An exposed protein surface that mixes charged and nonpolar side chains poses a chemical problem: a binder must cover the oily patches while compensating any polar group it strips of water. This site on an acyl-CoA thioester hydrolase from Sphingomonadales spreads such a mixture across helix, strand and loop.

Target sequence: MHHHEVSIAPGDIDHMGHVNNAVYLNWVQDAVVAYWEKVAPAEAVAGHLWVALKHEITYRRPAFLDDTVVATVIAEQVEGARAMFTTLIQRGEDVLVEVKSSWCALDTDTRRPVRVAKDLVRRFLG

Starting nanobody (VHH): EVQLLESGGGEVQPGGSLRLSCAASGFTISDYTMSWYRQAPGKQREWVSVITRNGATAYAESVKGRFTISRDNAKNTLYLQMSSLRAEDTAVYYCAKDPQYAFLGSGLPEIYWGQGTLVTVKP

Predicted complex (target, then binder):
């Protein structure tokens, strides 16, 4: 799993005084990609383009500008060219937003699906 | 608008050295995985080196120990220091901004390429 610190900017706050619902998606995608970059060697990072296929977002509580927020990324399944993640947007132990995501790895040059090598899968799943 | 401007190419003797530069504008290079590629006449473009957002580096086997990728975040510039140059290193060298990720349905993002800088290693 990966703990990704989130920086909340004034521009993330909507006219209702809390983080805009769409902003959480940006945080999730940044956190998932950061996790990949943490576990993968540099040549694999260069060789793979990740495409988000689906995000299922559940909003439980709002976040505010002064909050300290962490995105906790959990790899649920990495098989073939597909990966599934759960990302929890948390303030302390409170889960503010839960996101389930599906991604596909493409070869950066050919833009066709490419299998994630078994050694890389082990780095995600342990 | 994203622009990548390579420079530093030229003619060099075998065993010589060159430093390629890639000045970036329209984005912050430390926010992206950045790569060097090269294309020799009549051949397919090949990957040479990469530096990731967190600073990890990797090199093609043919250039390991001779080339060093680096960046200067204050100047928003990517570098390739080339040493012990050989005839097979003759190519047009391209700086590349790799995409981070994409959404299905938004169109696949392109790798942004510079115009390239020619390196010629002569006897």
């Amino acid at each position: 799993m990966h703990h990704h610190e989130v920086s909340i900017a004034p521009g993330d706050i909507d006219h209702m005084g809390h983080v805009n619902n769409a902003v959480y998606l940006n945080w999730v995608q940044d956190a998932v990609v950061a996790y990949w970059e943490k576990v993968a060697p540099a040549e694999a990072v260069a060789g793979h383009l990740w495409v988000a296929l689906k995000h299922e977002i559940t909003y439980r509580r709002p976040a505010f500008l002064d909050d300290t927020v962490v995105a906790t990324v959990i790899a649920e399944q990495v098989e073939g060219a597909r990966a599934m993640f759960t990302t929890l947007i948390q303030r302390g132990e409170d889960v503010l937003v839960e996101v389930k995501s599906s991604w596909c790895a493409l070869d950066t040059d050919t833009r066709r699906p490419v299998r994630v090598a078994k050694d890389l899968v082990r780095r995600f799943l342990g | 608008e994203v622009q990548l401007l390579e420079s530093g190419g030229g003619e060099v003797q075998p065993g010589g050295s060159l430093r390629l530069s890639c000045a970036a504008s329209g984005f912050t290079i430390s926010d992206y995985t950045m790569s060097w590629y090269r294309q020799a006449p009549g051949k397919q473009r090949e990957w040479v080196s990469v530096i990731t957002r967190n600073g990890a580096t990797a090199y093609a086997e043919s250039v390991k120990g001779r080339f060093t990728i680096s960046r200067d975040n204050a100047k928003n510039t990517l570098y390739l220091q080339m040493s012990s140059l050989r005839a097979e290193d003759t190519a047009v060298y391209y700086c590349a901004k790799d995409p981070q990720y994409a959404f299905l349905g938004s169109g696949l993002p392109e790798i942004y390429w510079g115009q390239g800088t020619l390196v010629t290693v002569k006897p």

Every structure and every rise or fall in binding described here is computed, and none has been checked by experiment. Numbering runs sequentially along each chain rather than by an antibody scheme, and residues belong to the binder unless labelled as the target's. Each round mutates the running best, initially the starting nanobody, and only improvements carry forward.

## Round 1

N54G, Y101S and A102I together reduce predicted binding. In CDR3, Y101 lies against target Q29, V33, W50 and W103 and hydrogen-bonds to target D30, while A102 pairs backbones with target W50 and A52. N54 only grazes the site. Losing the aromatic ring is a plausible cost, but the mutant cannot be placed reliably, so its contacts are unknown.

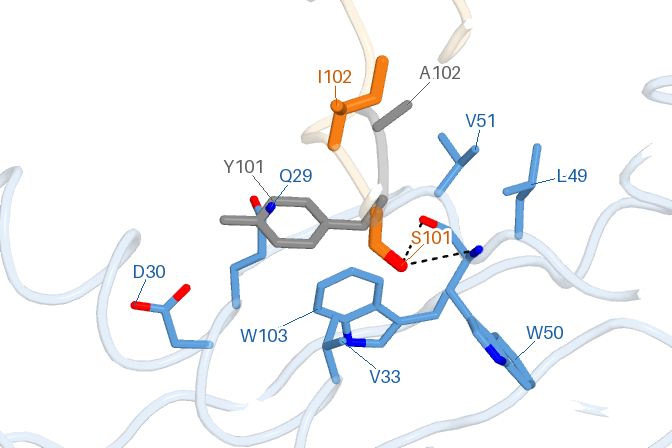
Y101S and A102I (old side chains gray, new orange) are shown with target Q29, V33, W50 and W103 (blue). These views use one predicted model apiece and draw its polar contacts as dashes; only those that persist from model to model count as bonds in the text.

## Round 2

With V50Y, computed binding goes down. This CDR2 valine rests on target A42 and A46, small residues on a helix. The mutant's placement is uncertain, but tyrosine may be too bulky for so close a fit.

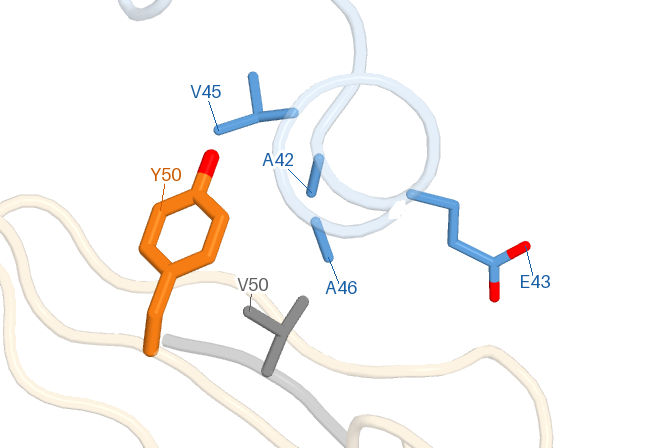
V50Y is shown beside target A42, E43, V45 and A46.

## Round 3

T33V, V50A and R53I are expected to reduce affinity. Isoleucine cannot reproduce the salt bridge from R53 to target E37, and alanine offers the helix less surface than V50. T33 makes only glancing contact. With no dependable model of the mutant, either loss remains a possible cause.

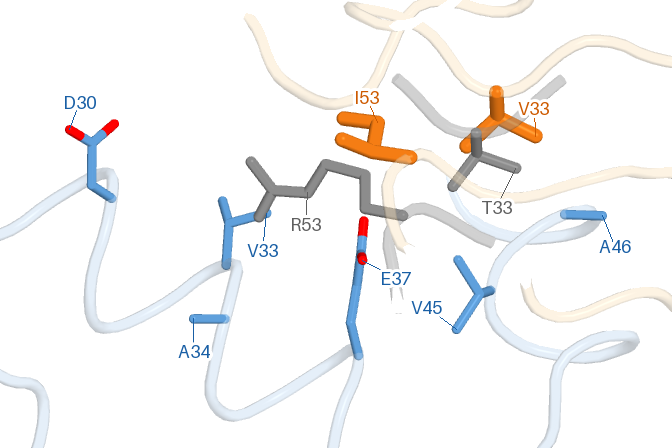
R53I and T33V appear with target D30, E37, V45 and A46.

## Round 4

Predicted binding is reduced by T33W, D98R and Y101S. T33 and D98 have little contact to lose, whereas serine again removes the well-seated Y101 ring. The new arrangement is unresolved, so added bulk or the charge reversal could also contribute.

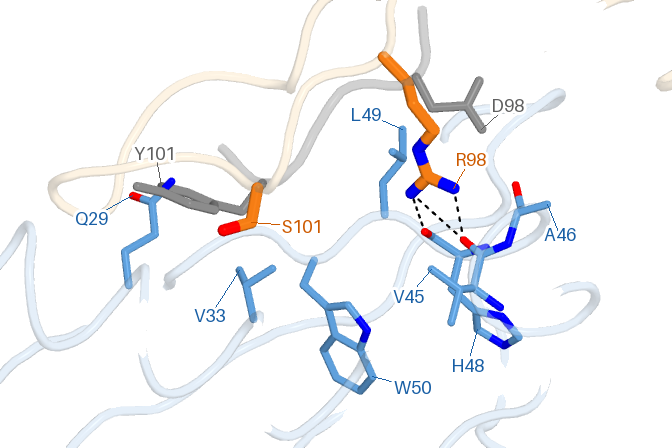
Y101S and D98R are drawn with target Q29, V33, A46 and W50.

## Round 5

Computed binding falls with A56F, A58I and L104F. A56 skims target A42, A58 sits against target A42 and E43, and L104 pairs backbones with target A52 while touching target L53. Every replacement is larger, suggesting crowding, though no reliable structure locates it.

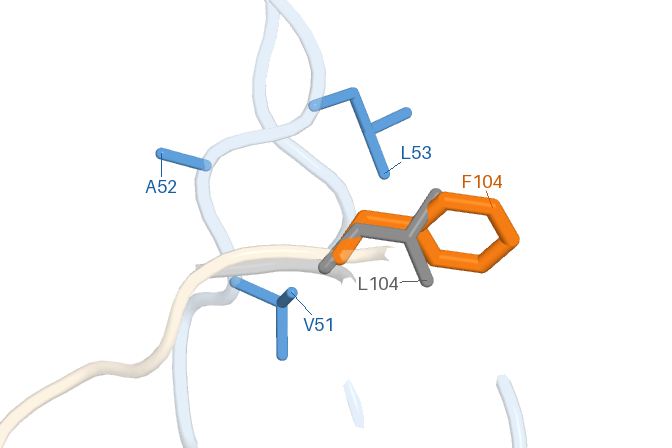
L104F is shown beside target V51, A52 and L53.

## Round 6

Combining T57V, Q100Y and I111W lowers predicted binding. The original residues only brush the site, near target A42, L49 and T108 respectively. These faint contacts do not explain the result, and the mutant's are undetermined.

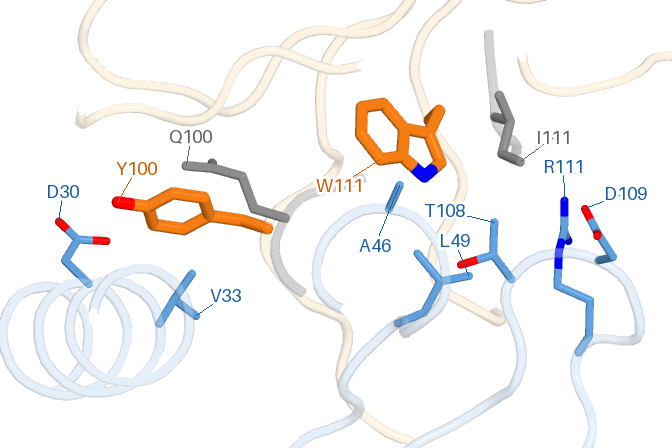
Q100Y and I111W appear with target V33, L49, T108 and R111.

## Round 7

T52I is expected to enhance affinity and joins the running best. Both side chains contact target A42 and V45. Isoleucine keeps threonine's branched shape but trades its hydroxyl for hydrocarbon, which probably suits this nonpolar patch better.

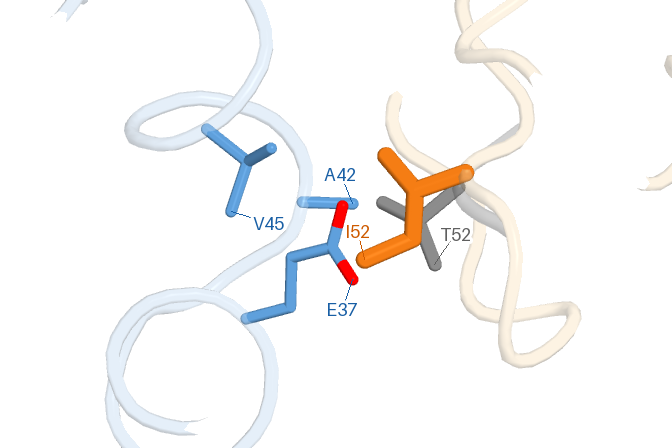
T52I is shown with target E37, A42 and V45.

## Round 8

With N54H, A102L and L108D, computed binding drops sharply. L108 lies against target L106 and R111, and aspartate would put charge where hydrocarbon sits. Leucine may also crowd the backbone pairing at A102, while N54 is peripheral. No trustworthy model separates these effects.

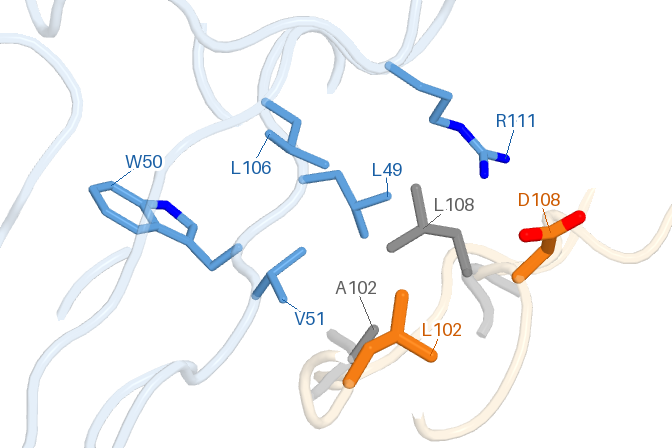
A102L and L108D are drawn with target W50, L106 and R111.

## Round 9

I52M, P99Y and F103I greatly reduce predicted binding. I52 meets target A42 and V45, P99 meets target L49, and F103 meets target A52. The new contacts are uncertain, but the replacements remain largely hydrophobic, suggesting that shape or proline's rigidity matters.

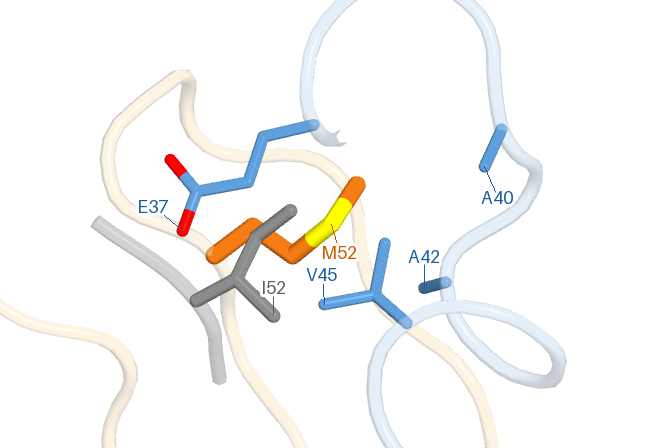
I52M appears beside target E37, A42 and V45.

## Round 10

Y101H leaves predicted binding essentially unchanged, so tyrosine stays. In the running best, tyrosine contacts target Q29, V33 and W103. Histidine keeps these and adds target W50. Either flat ring appears able to cover this surface, as serine presumably cannot.

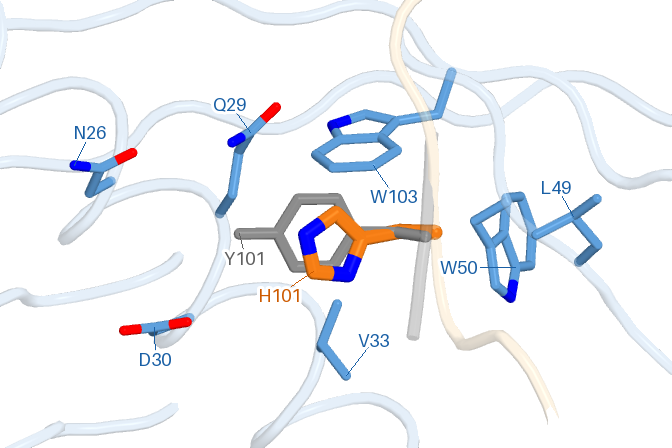
Y101H is shown among target Q29, V33, W50 and W103.

## Round 11

A large loss of affinity is expected from Q100W, A102M and P109Q. Q100 is loosely engaged, but A102 bonds to the target strand and P109 to target R111, both through their backbones. Larger side chains or a more flexible loop could disturb that geometry, although the mutant's position is unresolved.

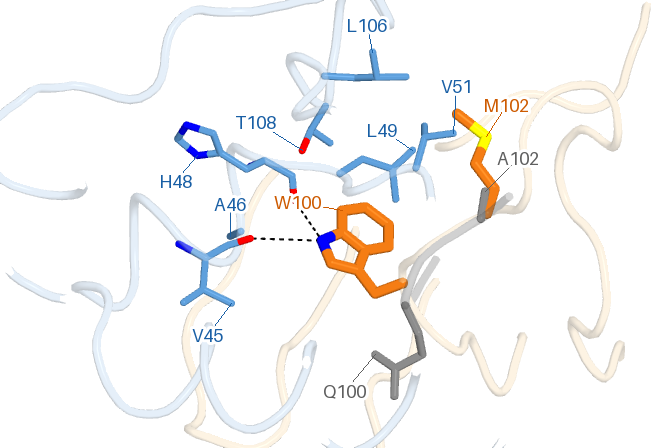
Q100W and A102M appear with target L49, V51 and L106.

## Round 12

Computed binding goes down steeply with I52T, N54G and A102I. The reversion gives up the favored isoleucine against target A42 and V45, while a branched residue at 102 may hinder strand pairing. Glycine could also loosen CDR2. No reliable complex emerges, even though Y101 is retained this time.

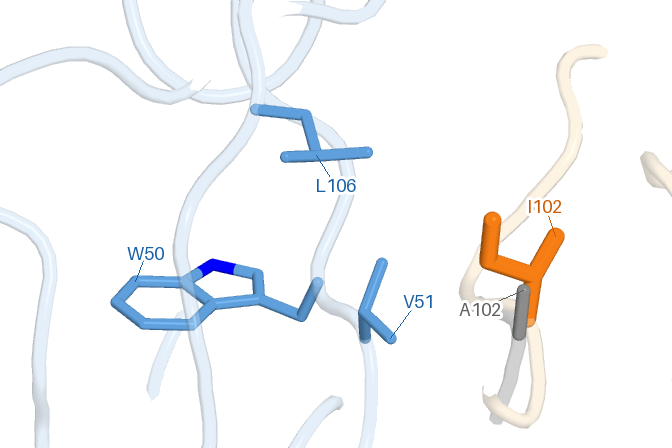
A102I is drawn beside target W50, V51 and L106.

## Round 13

A58K, D98M and A102L strongly reduce predicted binding. D98 scarcely reaches target A46, but both alanines lie close to the target, one at the helix and one at the strand. Their replacements cannot be located with confidence. Every enlargement of A102 accompanies a loss, suggesting limited room, though none is tested alone.

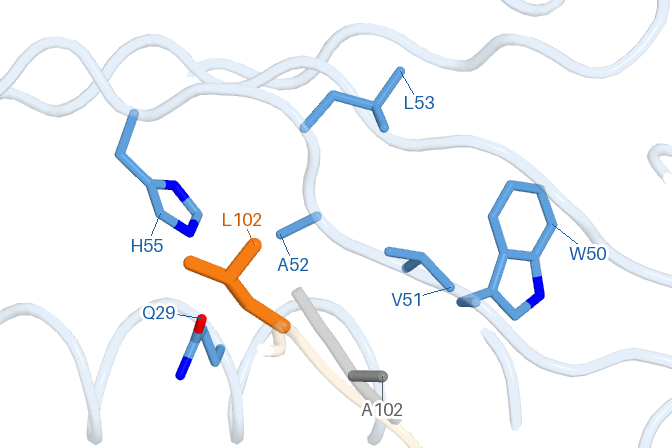
A102L appears with target W50, V51, A52 and L53.

## Round 14

R53N alone is expected to reduce affinity greatly. In the running best, R53 forms salt bridges with target D30 and E37 and lies along the latter. The mutant has no settled placement, but short, neutral asparagine cannot supply that charge pairing, which likely explains the loss.

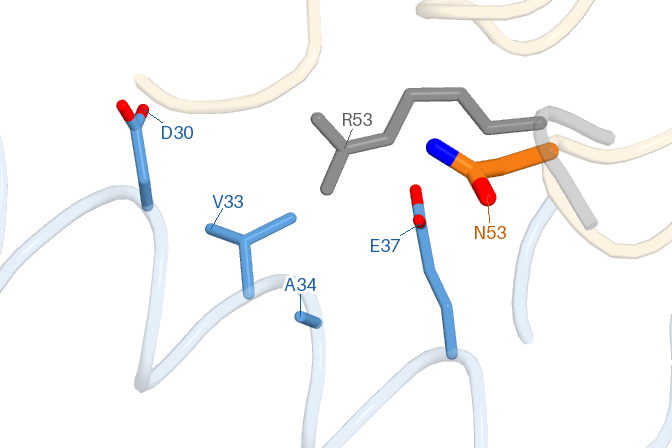
R53N is shown with target D30, V33, A34 and E37.

## Round 15

Predicted binding is much reduced by R53H, L108W and P109Q. Mostly neutral histidine is probably a poor substitute for arginine beside target D30 and E37. The other mutations may disturb contacts with target L106 and R111, but the model is too uncertain to say.

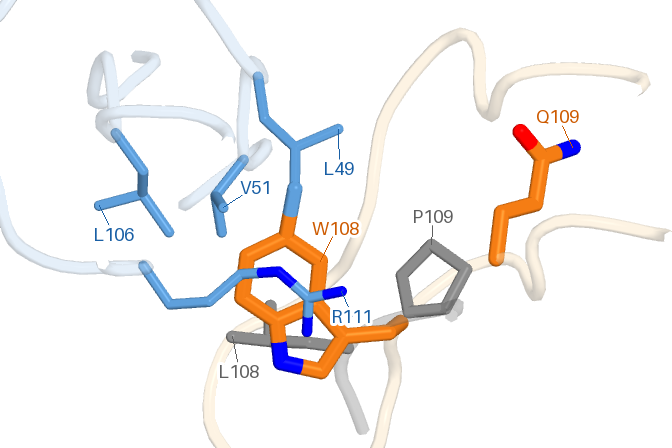
L108W and P109Q are drawn with target L49, L106 and R111.

## Round 16

With D98V, F103S and P109Y, computed binding goes up, and all three carry forward. S103 exchanges phenylalanine's contact with target A52 for a hydrogen bond to target Q29. Y109 keeps the backbone bond to target R111 and also leans against that residue, while V98 lightly touches target A46 and T108.

Elsewhere, Y37 gains a hydrogen bond to target D109, but L104 loses its backbone bond to target A52, and L108 leaves target L106 and R111. The gains apparently outweigh these losses, though no single mutation can be credited.

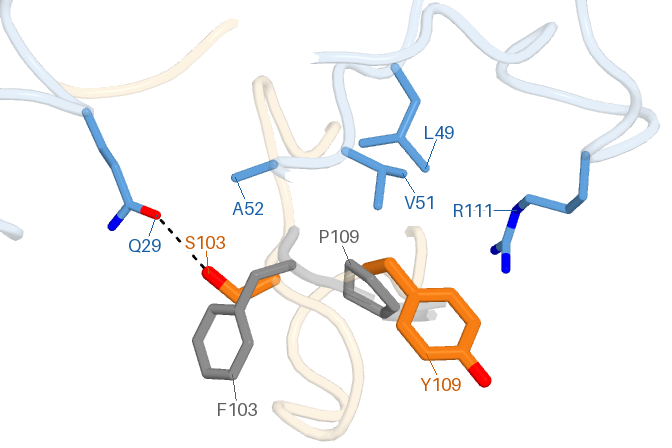
F103S and P109Y appear with target Q29, A52 and R111.

## Round 17

A56S, L104R and Y109P improve predicted binding, giving a new running best. L104 contacts target V51 and L53, whereas R104 keeps the latter, plausibly through its hydrocarbon stem, and regains the backbone bond to target A52. P109 trades tyrosine's packing against target R111 for contact with target L49, retaining its backbone bond. S56 remains marginal.

L108 also returns to target L106 and R111, and T33 meets target A46. Together, the mutations seem to reseat CDR3 along the strand.

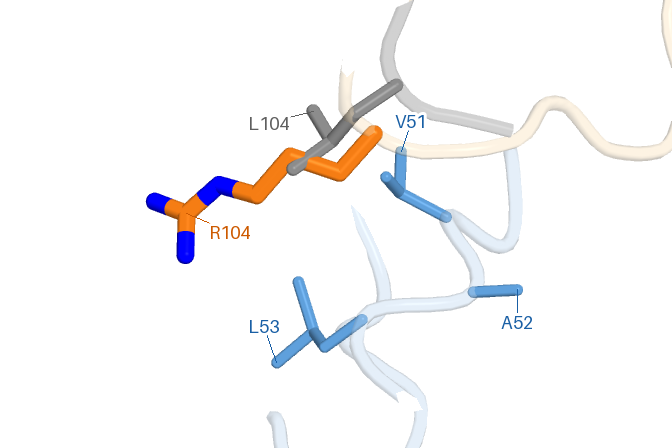
L104R is shown beside target V51, A52 and L53.

## Round 18

P99Y, S103F and R104M send computed binding down. P99 rests on target L49 and T108, whereas tyrosine only grazes the former. F103 touches target Q29 without serine's hydrogen bond, and M104 loses the backbone bond to target A52 and the contact with target L53. T33 and L108 also disengage, and a new contact between P109 and target V51 apparently cannot compensate.

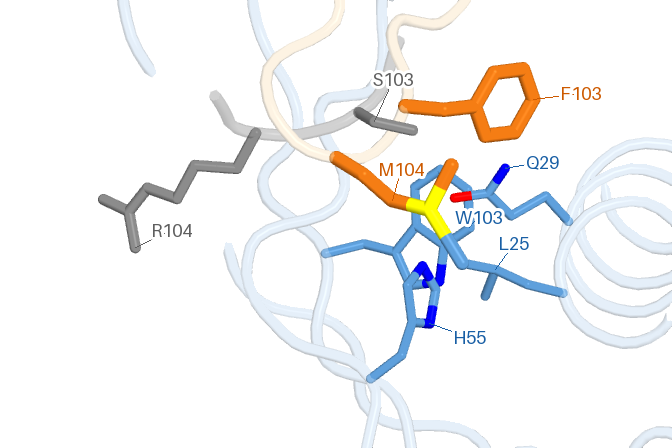
R104M and S103F are shown with target L25, Q29, H55 and W103, with the old binder laid onto the new pose.

## What the target wants

The best design overall comes from round 17 and carries T52I, A56S, D98V, F103S and L104R. Its predicted binding is greatly improved over the start, and its interface is modelled with moderate confidence.

Final sequence: EVQLLESGGGEVQPGGSLRLSCAASGFTISDYTMSWYRQAPGKQREWVSVIIRNGSTAYAESVKGRFTISRDNAKNTLYLQMSSLRAEDTAVYYCAKVPQYASRGSGLPEIYWGQGTLVTVKP

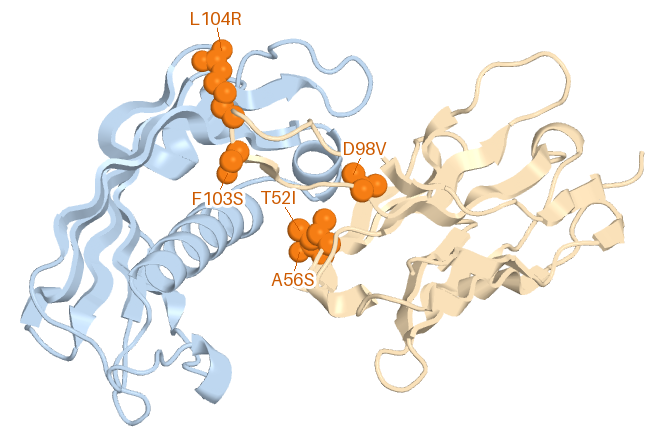
The whole final complex shows the target in pale blue, the binder in pale orange and the side chains that differ from the start as orange spheres.

In CDR2, the predictions favor arginine at 53 against target D30 and E37, with isoleucine at 52 and compact valine at 50 covering target A42, V45 and A46. In CDR3, they favor a ring at 101, either tyrosine or histidine. These positions have the clearest evidence, since each is probed by a single mutation.

Combined mutations suggest keeping the CDR3 backbone paired with target W50 and A52, with small alanine at 102, hydrogen-bonding serine at 103 and arginine at 104. Prolines at 99 and 109 and leucine at 108 suit the surface around target L49, L106 and R111. The predictions disfavor removing the charge at 53 or placing a large ring at 50 and, more tentatively, enlarging 58, 99 or 102, replacing L108, or stripping the ring from 101.